Designing a minibinder against CRP-like protein Clp

The target is CRP-like protein Clp: MSEALPPLLHPQQNHLLAALPEAVRERLYPYLEAVALPLGKVLYESGDTLRHVYFPTDSIVSLLYVMADGASAEIAVVGNEGLVGIALFMGGESTPSRAIVQSGGNAYRLLGQRLKDEFHRHTELQQLLLRYTQALLTQMSQTAVCNRHHSIDQQLCRWLLLSLDRLFGNQLIMTQELIANMLGVRREGVTEAASKLHALGVISYHRGHITVLDRPRLETLCCECYAVVKKETERLLPHSATG

The starting binder is: ERKEYLAKILEKLRKLMEDADEKSIKFILNFLFSLFFGGEEQEKFKELFKELENGEITVDEAFDKVEEEVNQ

All structures and outcomes here are computed, so each verdict reflects a prediction about the interface and not a measurement of affinity.

Trial 1. Q: What do Leu13→Val in the binder's first helix, Asp21→Asn in the following loop, and Lys23→Arg and Ser24→Thr in its second helix achieve? A: The ranking is about the same, and the starting design remains the current lead. These conservative replacements leave the binder as it began, without a reliable placement on the target.

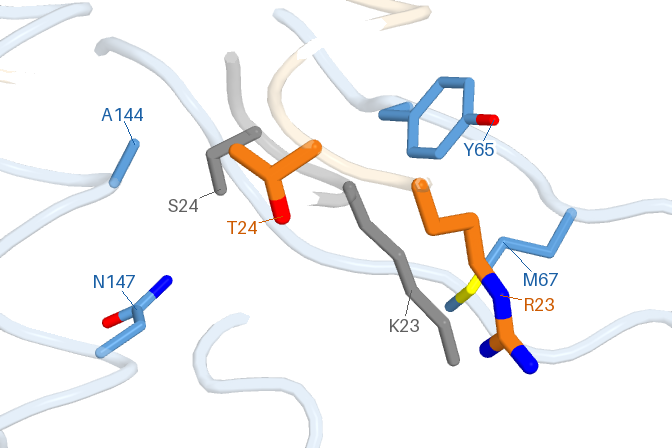
Lys23→Arg and Ser24→Thr with target Tyr65, Met67, Ala144 and Asn147; old side chains are gray, new ones orange and target residues blue. The close-ups each come from a single predicted structure, whose polar contacts are dashed; the text counts only contacts that most of the models share.

Trial 2. Q: How does Asp19→Asn in the binder's first helix fare? A: The predicted effect is neutral, so it is not kept. The amide removes a negative charge while preserving size, but the binder's position is still too uncertain to assign contacts.

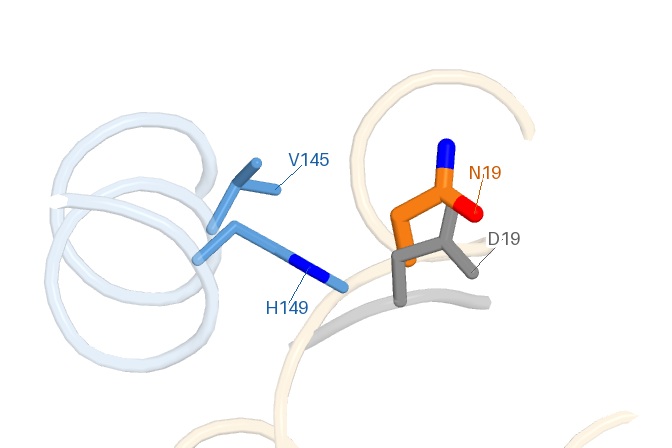
Asp19→Asn with target Val145 and His149.

Trial 3. Q: What follows from Arg2→Thr and Lys12→Glu in the binder's first helix, Ala20→Asn in the loop and Ser24→Gln in the second helix? A: The variant ranks worse and is dropped. It has two fewer positive charges and an extra negative one, but neither design docks convincingly, so contacts cannot explain the decline.

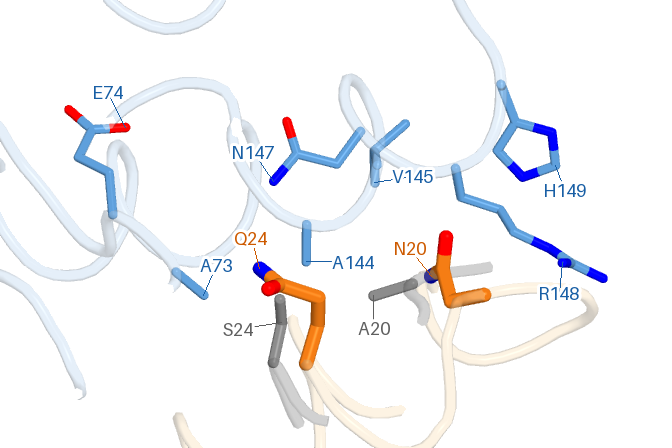
Ala20→Asn and Ser24→Gln with target residues including Ala144, Val145, Asn147 and Arg148.

Trial 4. Q: What does Ile9→Gln do in the binder's first helix? A: It ranks far better and becomes the current lead. The binder now takes a defined position, with its Gln9 against Leu137 on a target helix. Glutamine offers a nonpolar stem and a polar tip, which may suit a partly exposed site better than branched, wholly nonpolar isoleucine.

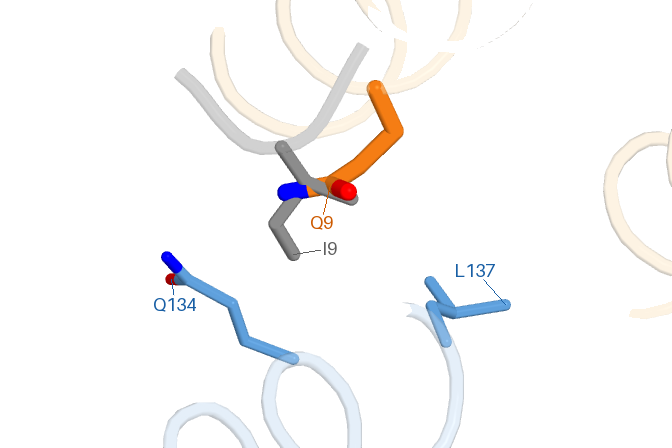
Ile9→Gln with target Gln134 and Leu137.

Trial 5. Q: How does the binder respond to Arg2→Asn, Leu32→Arg and Gln42→Asn, one in each helix, plus Asp21→Asn in the loop? A: The predicted effect is strongly negative, and the current lead stands. The variant loses its defined placement. Beforehand, binder Arg2 and Asp21 hydrogen-bond to the backbones of target Met90 and Ala144, binder Gln42 bonds to target Ser94, and binder Leu32 rests on target Leu137. Putting a charge against that leucine is a plausible cause, though no replacement is isolated.

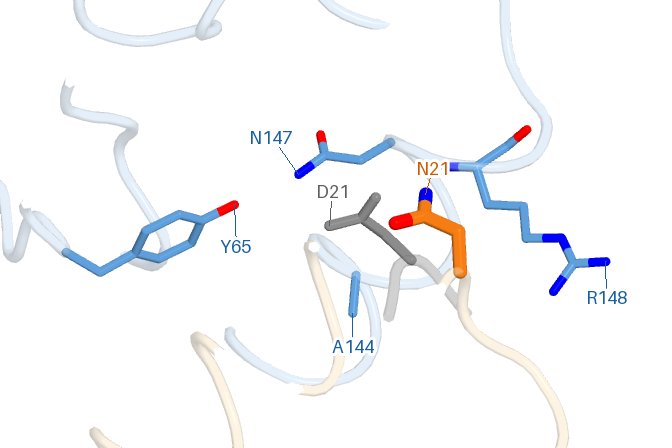
Asp21→Asn, laid onto the earlier design's pose, with target Tyr65, Ala144, Asn147 and Arg148.

Trial 6. Q: What about Lys12→Arg in the binder's first helix with Phe31→Tyr in its second? A: The pair ranks better and is carried forward. Binder Lys12 only grazes target Gln134, whereas arginine lies against it, hydrogen-bonds to its backbone and to target Thr138, and forms a salt bridge with target Glu232. Arginine's broad charged head can serve several partners at once. Binder Tyr31 retains the ring's contacts with target Thr95, Pro96, Ser97, Leu137 and Met140, but not Ile86. The new polar bonds may explain the gain, although either replacement could contribute.

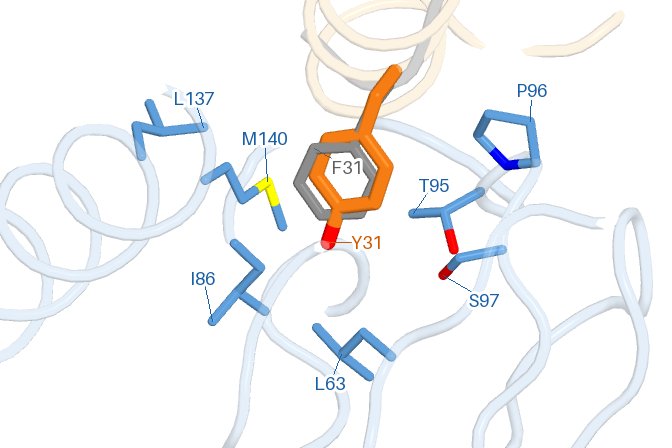
Phe31→Tyr with target residues including Ile86, Thr95, Pro96, Ser97 and Met140.

Trial 7. Q: What happens with Ala20→Lys and Asp21→Met, neighbors in the binder's loop? A: This design ranks far worse and is discarded. In the current lead, the alanine nestles against target Ala144 and Val145, while the aspartate brushes target Ala144 and Arg148. The variant cannot be placed reliably. Two long side chains may crowd this end of the target helix or reshape the binder's turn.

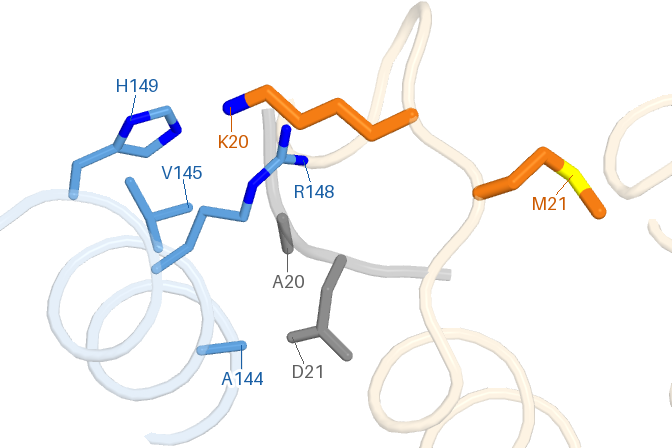
Ala20→Lys and Asp21→Met, laid onto the earlier design's pose, with target Ala144, Val145, Arg148 and His149.

Trial 8. Q: How does Leu13→Tyr in the binder's first helix compare? A: Its predicted effect is large and negative, so leucine stays. The leucine contacts target Leu137, but tyrosine merely skims target Ser141. Elsewhere, binder Arg12 loses its bond to the target Gln134 backbone, and binder Leu35 leaves target Met90. The bulkier, more polar ring probably fits poorly and shifts how the helices sit.

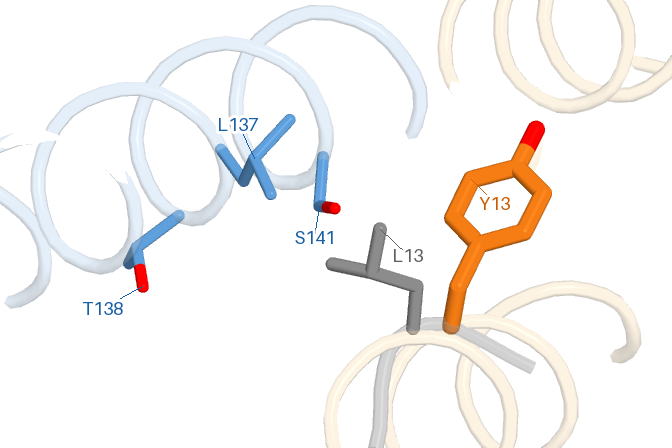
Leu13→Tyr with target Leu137, Thr138 and Ser141.

Trial 9. Q: What comes of Met17→Thr, farther along the same binder helix? A: The ranking hardly moves, and the current lead is retained. Both side chains touch target Ser141, suggesting that this contact does not need methionine's length. Among other shifts, binder Asn30 gains target Pro96 while binder Leu32 loses target Leu137.

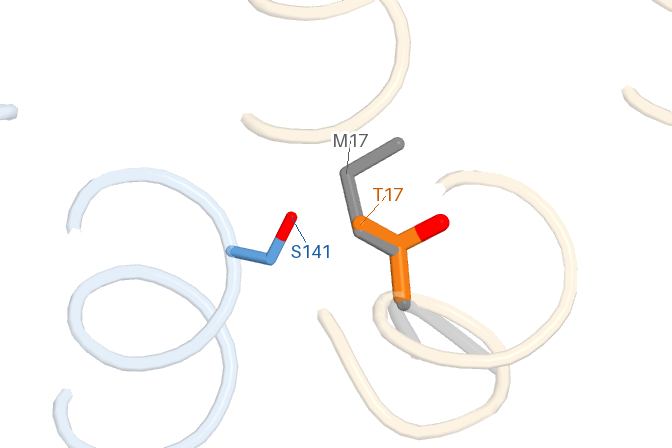
Met17→Thr with target Ser141.

Trial 10. Q: Where does Leu35→Phe in the binder's second helix rank? A: It ranks worse and is set aside. Phenylalanine keeps leucine's contacts with target Ile86, Ala87 and Met90 and adds Thr133, but loses a backbone-to-backbone hydrogen bond with target Gly92. Binder Tyr5 also stops packing against target Met90 and Thr133. The larger ring seems to win its extra contact at its neighbors' expense.

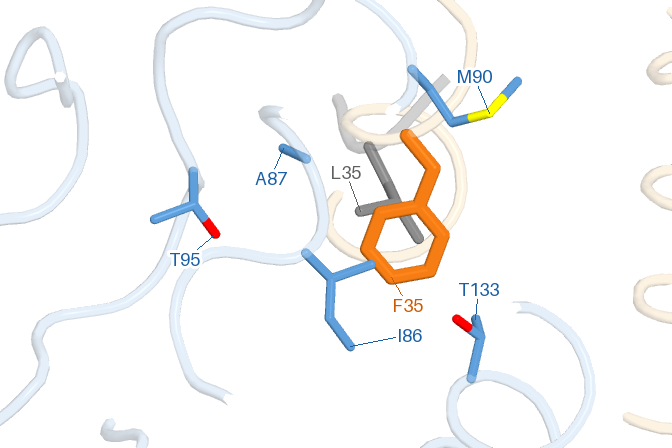
Leu35→Phe with target Ile86, Ala87, Met90, Thr95 and Thr133.

Trial 11. Q: What is the effect of Ile28→Met in the binder's second helix? A: The predicted effect is essentially neutral, and isoleucine remains. Methionine still meets target Met140 but gives up Ile75 on a target strand. Both side chains are hydrophobic, which may be why this nonpolar patch tolerates the exchange.

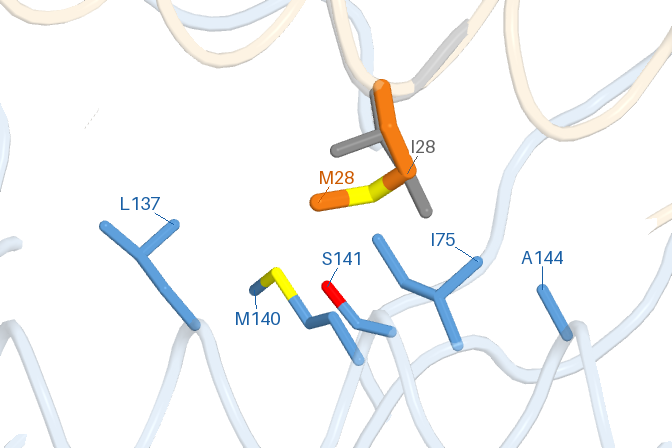
Ile28→Met with target residues including Ile75, Leu137 and Met140.

Trial 12. Q: How does Met17→Lys in the binder's first helix fare? A: The predicted effect is positive, making this the current lead. Methionine touches target Ser141, whereas lysine has no lasting target partner, so direct contact does not explain the gain. Binder Leu16, Asn30 and Gln42 pick up contacts with target Val145, Pro96 and Ser94 respectively, while some first-helix contacts disappear. Lysine may face solvent and help indirectly.

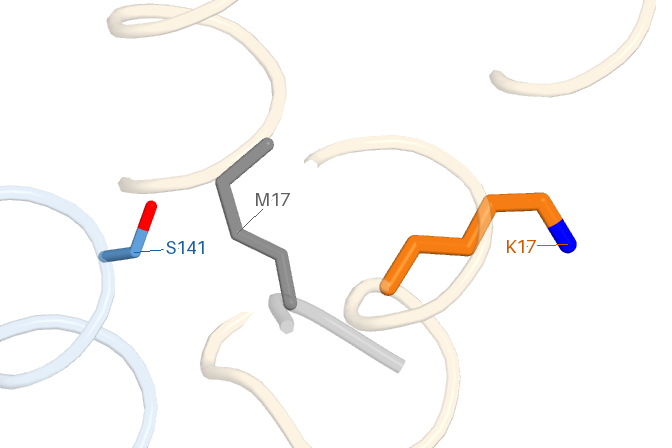
Met17→Lys with target Ser141.

Trial 13. Q: What results from Glu1→Asp at the binder's tip, Glu18→Pro in its first helix, and Ser24→Asn and Phe27→His in its second? A: The combination ranks far worse and is not kept. None of the new residues holds a steady target contact. Binder Ser24 previously bonds to target Tyr65, and binder Phe27 covers target Tyr65, Ile75, Pro96 and Ser97; the two glutamates make only glancing contacts. Proline may distort the helix, and histidine offers less nonpolar surface, but their effects cannot be separated.

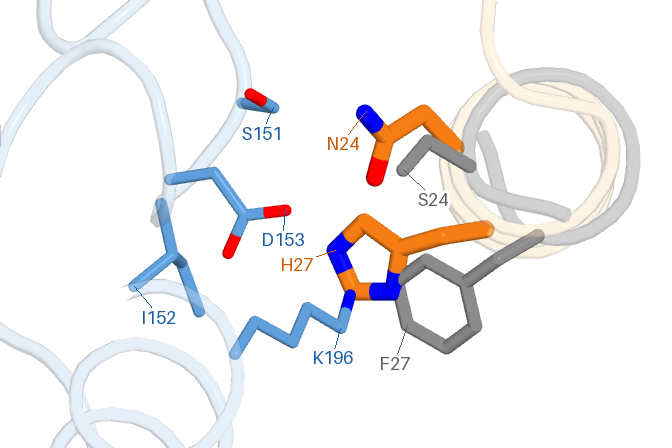
Phe27→His and Ser24→Asn, with the old binder laid onto the new pose, and target Ser151, Ile152, Asp153 and Lys196.

Trial 14. Q: What results from Arg2→Leu and Leu13→Ile in the binder's first helix, with Ser24→Asp and Leu35→Ala in its second? A: The design ranks better, and all four replacements enter the current lead. Where binder Arg2 only brushes target Met90, leucine settles against the hydrophobic target residues Phe119 and Leu130. Binder Asp24 keeps serine's hydrogen bond to target Tyr65, adds one to target Asn147 and also contacts target Ile75; a carboxylate can accept several such bonds. Binder Ala35, though small, preserves contact with target Ile86 and Ala87 and the backbone bond with Gly92. Binder position 13 still just grazes target Ser141. The credit belongs to the group.

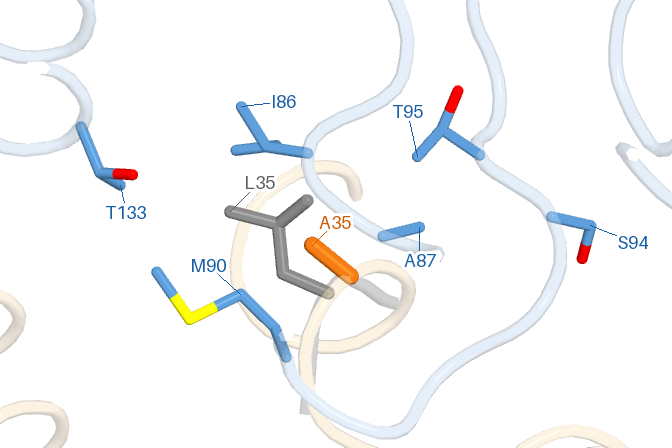
Leu35→Ala with target residues including Ile86, Ala87 and Met90.

Trial 15. Q: How do Phe27→Ile and Phe36→Ile, both in the binder's second helix, compare? A: Their predicted effect is negative, so both phenylalanines stay. Binder Ile27 holds target Tyr65 and Ile75 but no longer reaches Pro96 and Ser97 in the target loop. Binder Ile36 scarcely meets target Met90, against which the ring packs. Hydrophobicity alone appears insufficient, and at least one site probably needs the ring's reach.

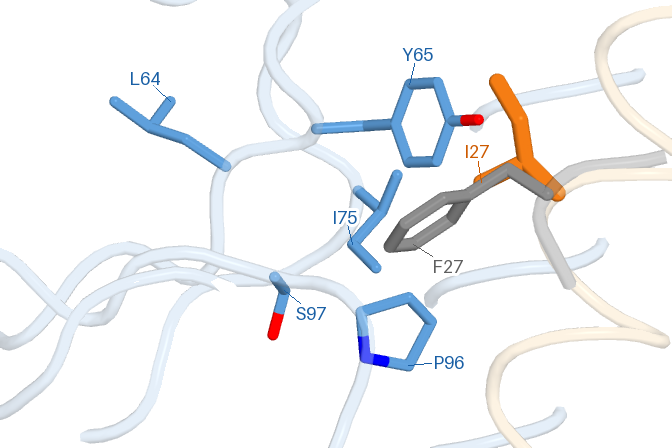
Phe27→Ile with target Leu64, Tyr65, Ile75, Pro96 and Ser97.

Trial 16. Q: What happens with Leu16→Glu and Asp19→Glu in the binder's first helix, Lys23→Gln in its second and Gly38→Thr in the next loop? A: The variant ranks far worse, leaving the current lead in place. Binder Gln23 loses lysine's packing against target Met67. Otherwise little changes: binder Glu16 still skims target Ser141, binder Glu19 keeps the backbone bond to target His149, and binder Thr38 rests on target Gly92. These contacts do not readily explain so large a drop. Charging a nonpolar position or stiffening a glycine turn might contribute.

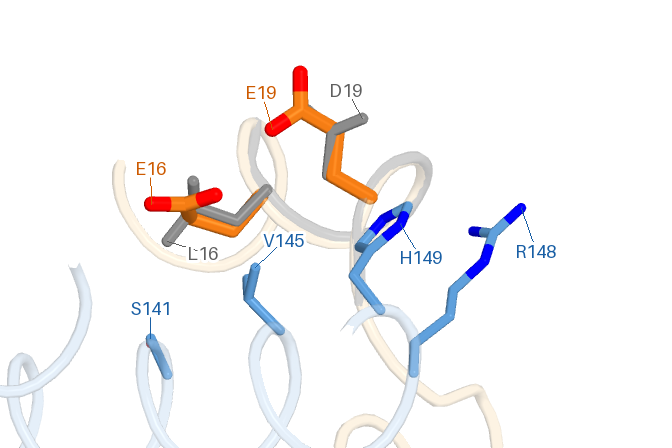
Asp19→Glu and Leu16→Glu with target Ser141, Val145, Arg148 and His149.

The best design overall comes from trial 14 and ranks far better than the start, with a confidently predicted interface. It carries Arg2→Leu, Ile9→Gln, Lys12→Arg, Leu13→Ile, Met17→Lys, Ser24→Asp, Phe31→Tyr and Leu35→Ala.

Its sequence is: ELKEYLAKQLERIRKLKEDADEKDIKFILNYLFSAFFGGEEQEKFKELFKELENGEITVDEAFDKVEEEVNQ

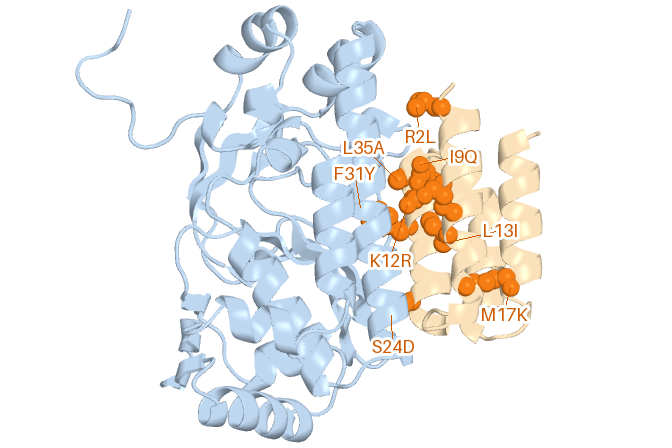
The final complex, with the target pale blue, the binder pale orange and side chains that differ from the start as orange spheres.

Q: What does this target want from a binder? A: Along the binder's first helix, the predictions favor long polar side chains: Gln9, the clearest single gain, beside target Gln134 and Leu137, and Arg12 reaching target Thr138 and Glu232. Lysine at binder position 17 is also favored despite lacking a steady contact. Along the second helix, they favor aromatic rings at 27 and 31 over target Pro96 and its surroundings, and nonpolar residues at 28, 32 and 36 against target Met140, Leu137 and Met90 respectively. Binder Leu2 adds hydrophobic packing and Asp24 links target Tyr65 and Asn147, although these, like binder Arg12 and Tyr31, are supported only in combination.

The predictions disfavor large rings at binder positions 13 and 35. With less certainty, because the replacements come in groups, they also argue against long side chains at loop positions 20 and 21, proline at 18, charge at 16 or 32, and giving up the phenylalanines at 27 and 36.